# Redesigning a nanobody against an McjB domain protein

The target was the microcin J25-processing protein McjB C-terminal domain-containing protein from Actinomycetes.

Target sequence: MVLEPREPVPLRRRPAALLAVGAARLLVLLPPRRIRRALTLARRGAAPATAEEALAARRAVVALSARCAGEGCLQRSMATALLCRMRGVWPDWCTGVRTSPFRAHAWVEVAGLPIGESHSPGYYHRLMVVPGGGPGGRPGTGPGRREPRAAVTAPGAAAVTGPA

Starting nanobody, numbered sequentially along the chain: EVQLVESGGGLVQPGGSLTLSCAASGFTFSEYIMAWYRQAPGKKRELVAGINTFGVTNYADSVKGRFTISRDNAKNSVYLQMNSLRAEDTAVYYCAAITLSFGGSLRLTVYWGQGTLVTVSS

The predicted pose of the binder on its target:
Amino acid sequence: MVLEPREPVPLRRRPAALLAVGAARLLVLLPPRRIRRALTLARRGAAPATAEEALAARRAVVALSARCAGEGCLQRSMATALLCRMRGVWPDWCTGVRTSPFRAHAWVEVAGLPIGESHSPGYYHRLMVVPGGGPGGRPGTGPGRREPRAAVTAPGAAAVTGPA
Amino acid sequence: EVQLVESGGGLVQPGGSLTLSCAASGFTFSEYIMAWYRQAPGKKRELVAGINTFGVTNYADSVKGRFTISRDNAKNSVYLQMNSLRAEDTAVYYCAAITLSFGGSLRLTVYWGQGTLVTVSS
């Protein structure tokens, strides 16, 4: 696993980014329904993010958190969205899977374009989405409910390949 | 308890048709991606068709135009309509339910059915 490049963050921007990283660290412990509700509440009143705004937020989060630079895609994506919110905007916060091979991921999108990601639009089937503010936001999947676990598990950002 | 029960498998002649069904229980069906996988003797299990929570479908190239996946959230069921069957479609077909779980990190959860045999033979 290779960490994403980490760029310097100006001192005046660090407190907001650290708060977003910290809040996301706590939120990742919640059940999926509570995460979706918390993010939907946080989005209220935000304008849609631009790609530049979402990318800037993502870079700051990666710069200030080694987990967000590495395998912590859930925390990274939530911290990115929360930092955007602190700046008055909201991107589409997305989670999804591939079914062949099995992979899971969390990221942000603007106008259907994954921001700061190596995958193309449509690479993942989206499951839980908290769309950007305003009429341009795309609807997401249904709520995440608590579910019994299967034998197949994957670490953080990367998907587990294939059924038996 | 999560259960996926496949039915509708059997023996069919080449060019024939068959409908597989999968009845689901023990989870909120509408929140899961549903898929059909198959495994022929001596081969790895492969994706046949998937359908997400919004009804968007995807298919393996070998079955495009011949197979149709659908879901009925009111009946907690997913279906695979198989037309123009070929000998190479002979396999055990498995229903799968796929979702994400969180809990500090992002995880993929897959539930499997027991499988139903489809044999395409003269």
């Amino acid at each position: 696993m290779v960490l994403e490049p980490r760029e310097p963050v100006p001192l005046r921007r660090r407190p907001a980014a650290l708060l977003a990283v910290g809040a996301a660290r706590l939120l990742v412990l919640l059940p999926p329904r509570r995460i979706r509700r918390a993010l939907t509440l946080a989005r209220r009143g935000a304008a849609p993010a631009t790609a530049e705004e979402a990318l800037a937020a993502r870079r700051a989060v990666v710069a200030l958190s080694a987990r967000c630079a590495g395998e912590g895609c859930l925390q990274r994506s939530m911290a990115t969205a929360l930092l955007c919110r602190m700046r008055g905007v909201w991107p589409d916060w997305c989670t999804g899977v591939r079914t062949s091979p099995f992979r899971a991921h969390a990221w942000v999108e603007v106008a259907g374009l994954p921001i700061g990601e190596s995958h193309s639009p449509g690479y993942y089937h989206r499951l839980m989405v908290v769309p950007g503010g305003g009429p341009g936001g795309r609807p997401g999947t249904g709520p995440g409910r608590r579910e019994p676990r299967a034998a197949v598990t994957a670490p953080g950002a990367a998907a587990v390949t294939g059924p038996a | 308890e999560v259960q996926l029960v496949e039915s509708g498998g059997g023996l069919v002649q080449p060019g024939g048709s068959l409908t597989l069904s999968c009845a689901a229980s023990g989870f909120t069906f509408s929140e899961y991606i549903m898929a059909w996988y198959r495994q022929a003797p001596g081969k790895k299990r492969e994706l046949v068709a998937g359908i997400n929570t919004f009804g968007v479908t995807n298919y393996a190239d070998s079955v495009k135009g011949r197979f149709t996946i659908s879901r009925d959230n009111a009946k907690n069921s997913v279906y695979l309509q198989m037309n123009s069957l070929r000998a190479e479609d002979t396999a055990v077909y498995y229903c799968a339910a796929i979702t994400l779980s969180f809990g500090g990190s992002l995880r993929l959860t897959v539930y499997w059915g027991q499988g139903t045999l489809v044999t395409v033979s003269s």

Every structure and binding outcome here was computed rather than measured.

## 1. L100→F

The first design changed the binder's L100, in CDR3, which rested against target T95, G96, V97, A104 and L127. Once L100→F was introduced, the predicted interaction weakened sharply, so the starting nanobody remained the working design. No reliable pose emerged; the ring may have been too bulky for this site.

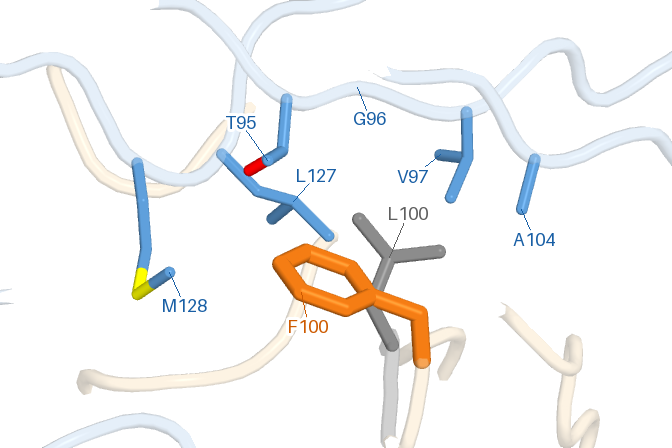
L100→F near target T95, V97, A104 and L127, with the old side chain gray, the new one orange and target residues blue. These views use one predicted model apiece and draw its polar contacts as dashes; the description keeps to bonds found in a majority of the models.

## 2. L100→V + T109→N + V110→Y

Besides L100, this design changed two CDR3 residues: T109, which had no steady contact, and V110, which touched target F102. The trio was a large setback for predicted binding. The model could not place the binder confidently. Valine may have underfilled leucine's site, but no change was isolated.

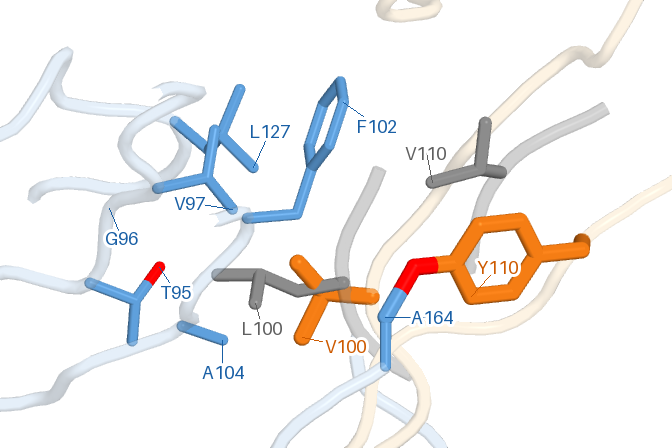
L100→V + V110→Y near target V97, F102, A104 and L127.

## 3. T99→Y

The binder's T99, in CDR3, only grazed target L127. Predicted binding with T99→Y worsened greatly. The pose became uncertain, and that faint original contact does not explain why.

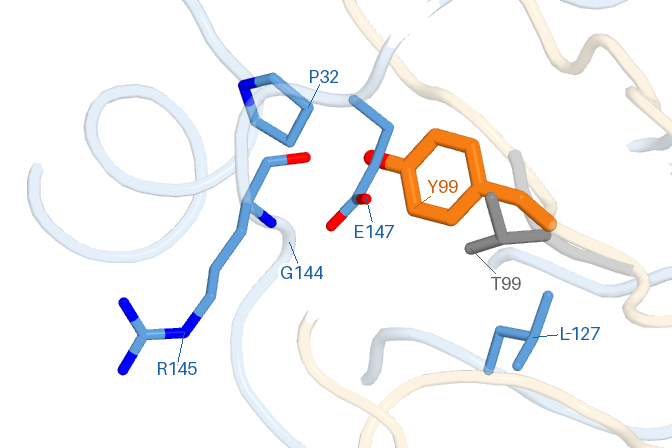
T99→Y laid onto the earlier pose, near target P32 and L127.

## 4. T28→F + I98→L + F102→Y

T28 in CDR1 had no steady partner. In CDR3, I98 touched target V97 and F102, while the binder's own F102 sat among target P32, I35, L74 and M128. Once these changes were introduced, the modelled interaction strengthened, and this became the working design.

In a shifted pose, Y102 kept the ring's contacts and hydrogen-bonded to target T95. L98 met target T99 and F102, and F28 found no steady contact. A hydroxyl reaching a polar neighbour beside a hydrophobic patch plausibly helped, though the credit belongs to the set.

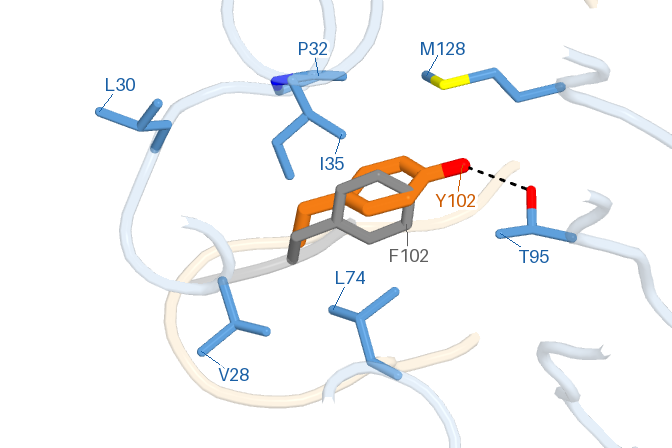
F102→Y among target P32, I35, L74, T95 and M128.

## 5. N52→L + F54→D + G103→W

In CDR2, N52 touched target H125 and F54 had no steady contact. G103 in CDR3 shared a backbone hydrogen bond with target V28. The combination was a setback for predicted binding and was dropped.

L52 met target V97 and H125, D54 hydrogen-bonded to H125, and W103 lay against L29. However, the pose moved, and the bond to V28 disappeared, along with binder Y37's bond to target T99 and binder I33's contacts with H125 and L127. The losses probably outweighed the gains.

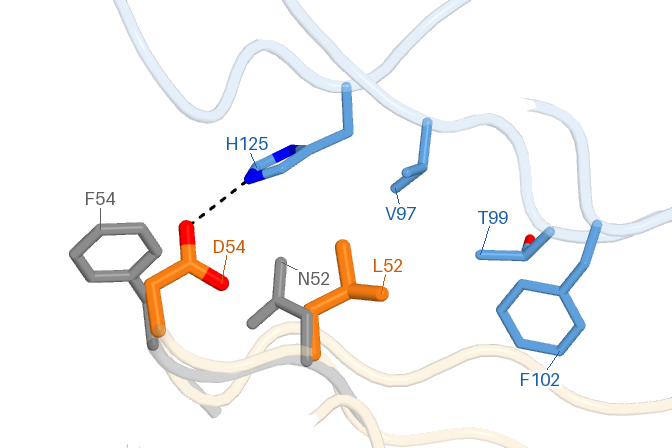
N52→L + F54→D near target V97 and H125, with the old binder laid onto the new pose.

## 6. I33→Y + L100→I + L108→Q

I33 in CDR1 touched target V97, H125 and L127. In CDR3, L100 occupied its site around target V97, and L108 touched target V97 and F102. Computed binding with these changes worsened, so none was kept.

I100 retained leucine's partners, Y33 met target V97, T99 and H125, and Q108 hydrogen-bonded to the target backbone at R98 and R103. The pose shifted, and binder N58 lost a bond to target T99. Reshaping three hydrophobic side chains may have spoiled the fit despite the new bonds.

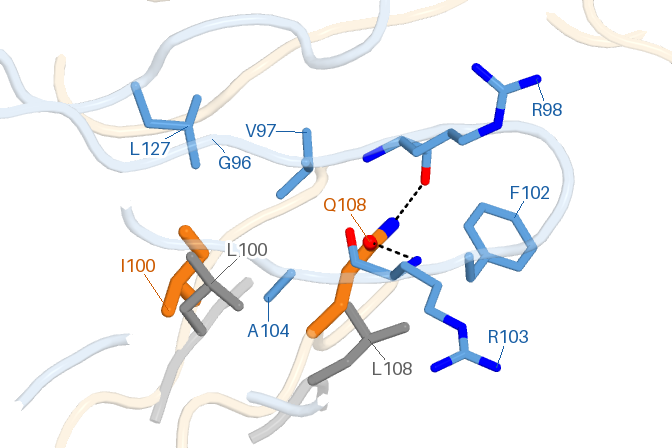
L100→I + L108→Q near target V97, R98, F102 and R103.

## 7. F54→Y + L98→G + S105→D

Binder F54 had no steady partner, L98 touched target T99 and F102, and S105 in CDR3 brushed target L74. Once the three changes were introduced, the predicted interaction weakened greatly.

In an altered pose, Y54 reached target T141 and D105 formed a salt bridge with target R67, but G98 scarcely reached target F102. Removing the leucine side chain likely left a costly gap.

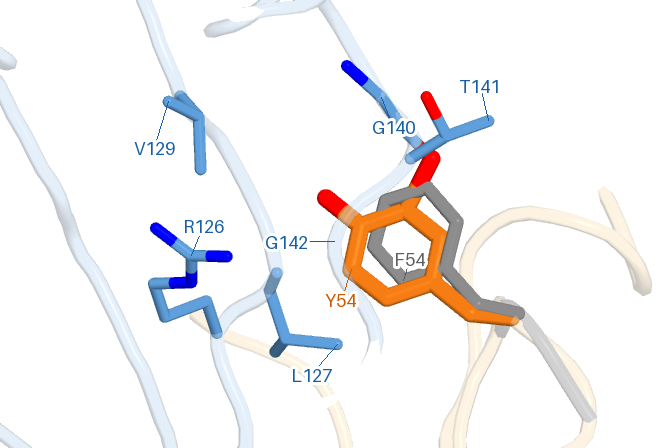
F54→Y near target R126, V129 and T141, with the old binder laid onto the new pose.

## 8. F54→Y

This design changed only the unengaged F54 in CDR2. By itself, F54→Y was roughly neutral for predicted binding and was not kept. The pose moved, with Y54 just skimming target R126, V129 and R145. This suggests that the previous loss came from L98→G, S105→D or both.

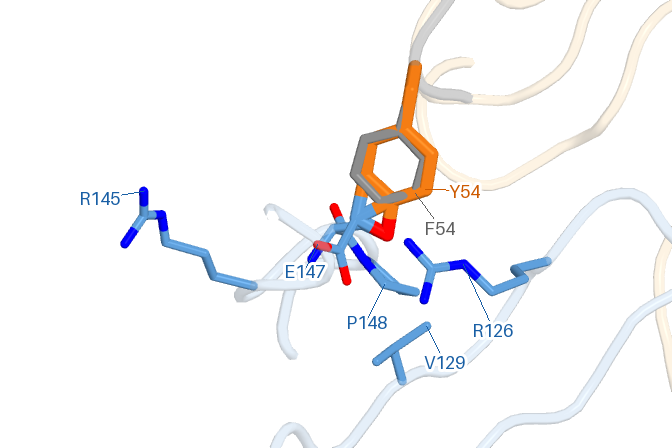
F54→Y near target R126, V129 and R145, with the old binder laid onto the new pose.

## 9. N58→F + G104→F

N58 in CDR2 hydrogen-bonded to target T99 and H125, and G104 in CDR3 shared a backbone bond with target V28. Predicted binding with this pair improved, and both joined the working design.

F58 lay against the same two partners without the bonds. F104 covered target R25, V28 and L29, and its backbone bonded to R67. Elsewhere, binder F28, T53 and F54 gained contacts with target R33, L127 and R126, respectively. Burying more surface may have repaid the lost bonds, though neither change was tested alone.

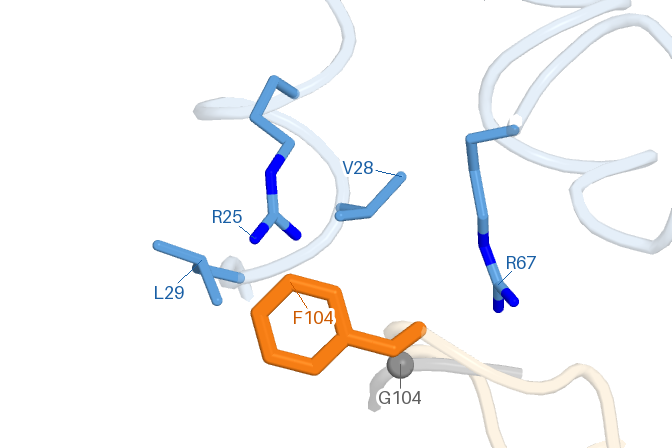
G104→F near target R25, V28, L29 and R67, with the old binder laid onto the new pose.

## 10. F58→H

The binder's new F58 rested on target T99 and H125. Once F58→H was introduced, the modelled interaction strengthened, and the change was carried forward.

H58 kept both contacts and restored both hydrogen bonds, while binder N52 gained a bond to the backbone of target R126. Histidine probably suited these polar partners by combining a flat ring, like phenylalanine's, with hydrogen bonding, like asparagine's.

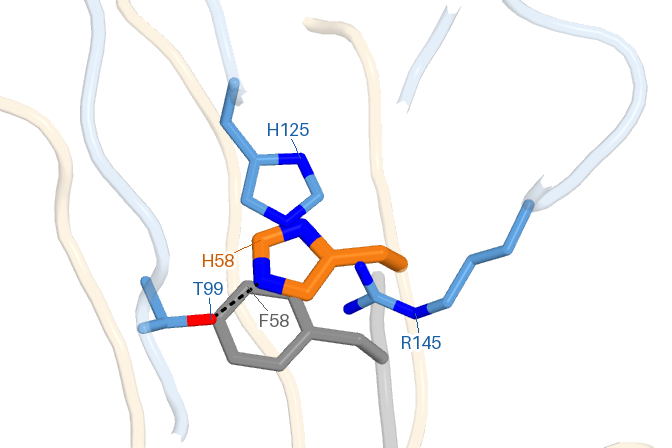
F58→H beside target T99 and H125.

## 11. F104→M

Binder F104 lay on the target helix at R25, V28 and L29. F104→M was about neutral for predicted binding, so phenylalanine stayed. M104 touched target R25 and R67, with a backbone bond to R67. An aromatic ring was apparently not essential here.

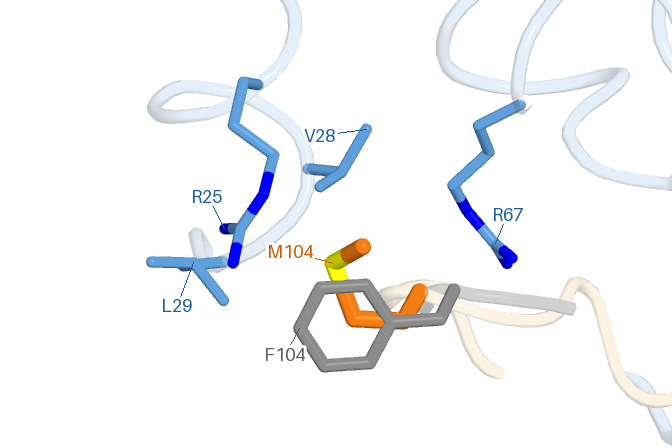
F104→M near target R25, V28, L29 and R67.

## 12. E31→R

E31 in CDR1 formed a salt bridge with target R33. Computed binding with E31→R worsened drastically. There was no trustworthy pose to inspect, but reversing the charge likely turned attraction into repulsion.

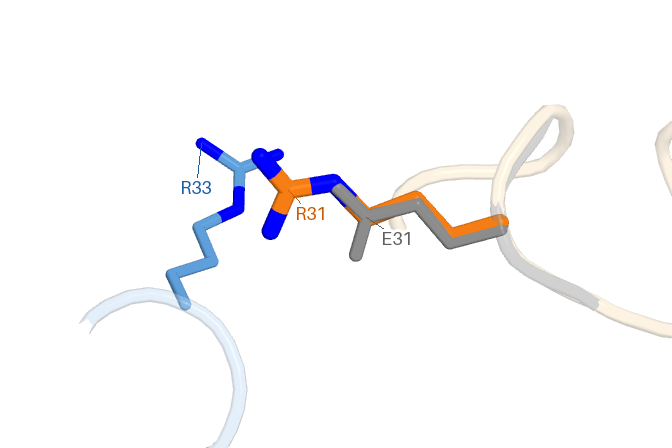
E31→R laid onto the earlier pose, beside target R33.

## 13. I33→L + L98→V + Y102→F

Binder I33 touched target H125 and L127, L98 touched target T99 and F102, and Y102 bonded to target T95 from its hydrophobic patch. Once these changes were introduced, the predicted interaction persisted largely unaltered, and the working design stood.

The pose shifted: L33 added target T99, V98 moved to target V97, and binder F102 exchanged T95 for target W93 and M128. Extra hydrophobic contact may have offset the missing hydrogen bond.

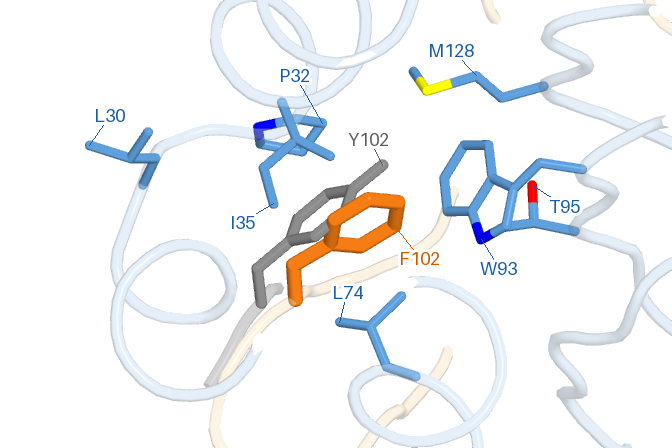
Y102→F among target P32, I35, L74, W93, T95 and M128.

## 14. F104→Y + T109→P

In CDR3, F104 covered target R25, V28 and L29, while T109 had no steady partner. The pair was a major setback for predicted binding and left the pose unresolved. Proline may have distorted the loop, or the added hydroxyl may have fitted poorly against the helix.

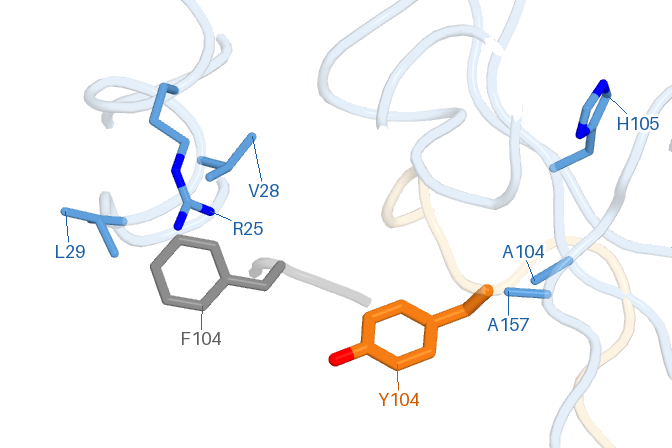
F104→Y laid onto the earlier pose, near target R25, V28 and L29.

## 15. Y32→L + L108→Q

Y32 in CDR1 grazed target L127, and binder L108 pressed against target V97 and F102. Modelled binding with these changes worsened greatly.

L32 made no steady contact. Q108 bonded to the backbone of target F102 and touched R103, but left V97. Both designs containing Q108 lost ground, suggesting a preference for hydrophobic contact here, although Y32 may also have supported its own loop.

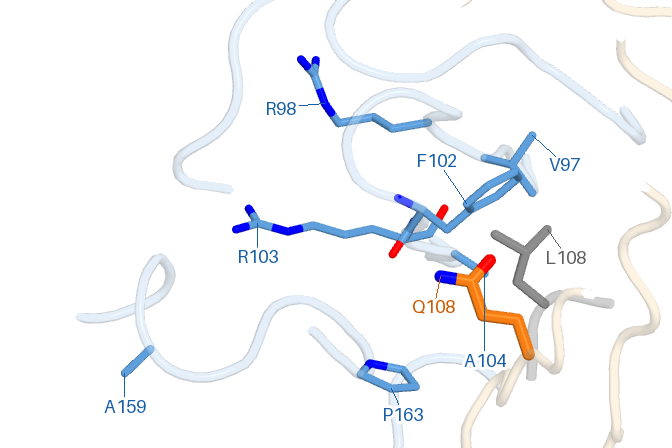
L108→Q near target V97, F102 and R103.

## 16. V56→W + L98→G

V56 in CDR2 had no steady contact, while binder L98 touched target T99 and F102. Once both changes were introduced, the predicted interaction weakened sharply, with no dependable pose. A second large loss involving G98 suggested that this position needs a side chain, though tryptophan's bulk could have contributed.

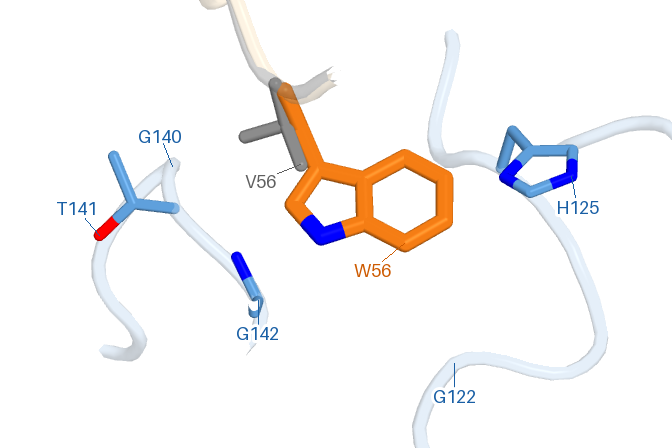
V56→W laid onto the earlier pose, near target H125 and T141.

## 17. Y102→S + F104→Y + V110→W

In CDR3, Y102 touched target P32, I35, L74 and T95, F104 covered the helix around target V28, and V110 touched target F102. Together, the changes were a severe setback for predicted binding. No convincing pose formed. Serine probably left the hydrophobic patch uncovered, but either of the other changes could share the blame.

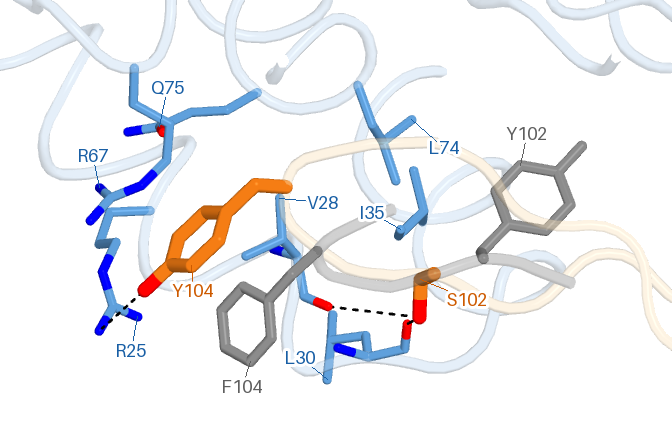
Y102→S + F104→Y near target R25, V28, I35 and L74.

## The resulting nanobody

Design 10 was the best overall, with a confidently modelled interface and far better predicted binding than the start. It carried T28→F + N58→H + I98→L + F102→Y + G104→F.

Final sequence: EVQLVESGGGLVQPGGSLTLSCAASGFFFSEYIMAWYRQAPGKKRELVAGINTFGVTHYADSVKGRFTISRDNAKNSVYLQMNSLRAEDTAVYYCAALTLSYGFSLRLTVYWGQGTLVTVSS

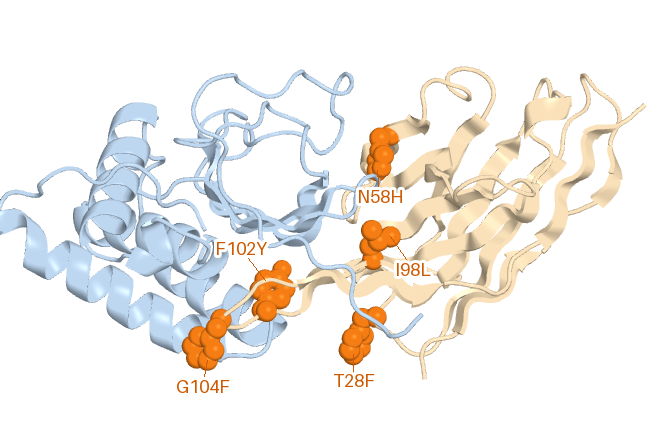
The final complex, with the target pale blue, the binder pale orange and side chains that differ from the start as orange spheres.

## What this target wants from a binder

The predictions favor a hydrophobic CDR3 with well-matched side-chain sizes. That means leucine at 100 against target V97 and L127, aliphatic residues at 98 and 108 near target F102, and an aromatic ring at 102 against target P32, I35 and L74. Phenylalanine or methionine suits 104, near target R25. Binder L106 extends this surface, while Y37, V110 and W112 gather around target F102.

Outside CDR3, they favor specific polar partners: histidine at 58 for target T99 and H125, and a negative charge at 31 for target R33.

They disfavor phenylalanine at binder position 100, tyrosine at 99 and arginine at 31. Glycine at 98, tyrosine at 104, glutamine at 108 and large aromatics at 110 also look risky, though these appeared only alongside other changes. New hydrogen bonds or salt bridges were no guarantee of better predicted binding when existing packing was lost.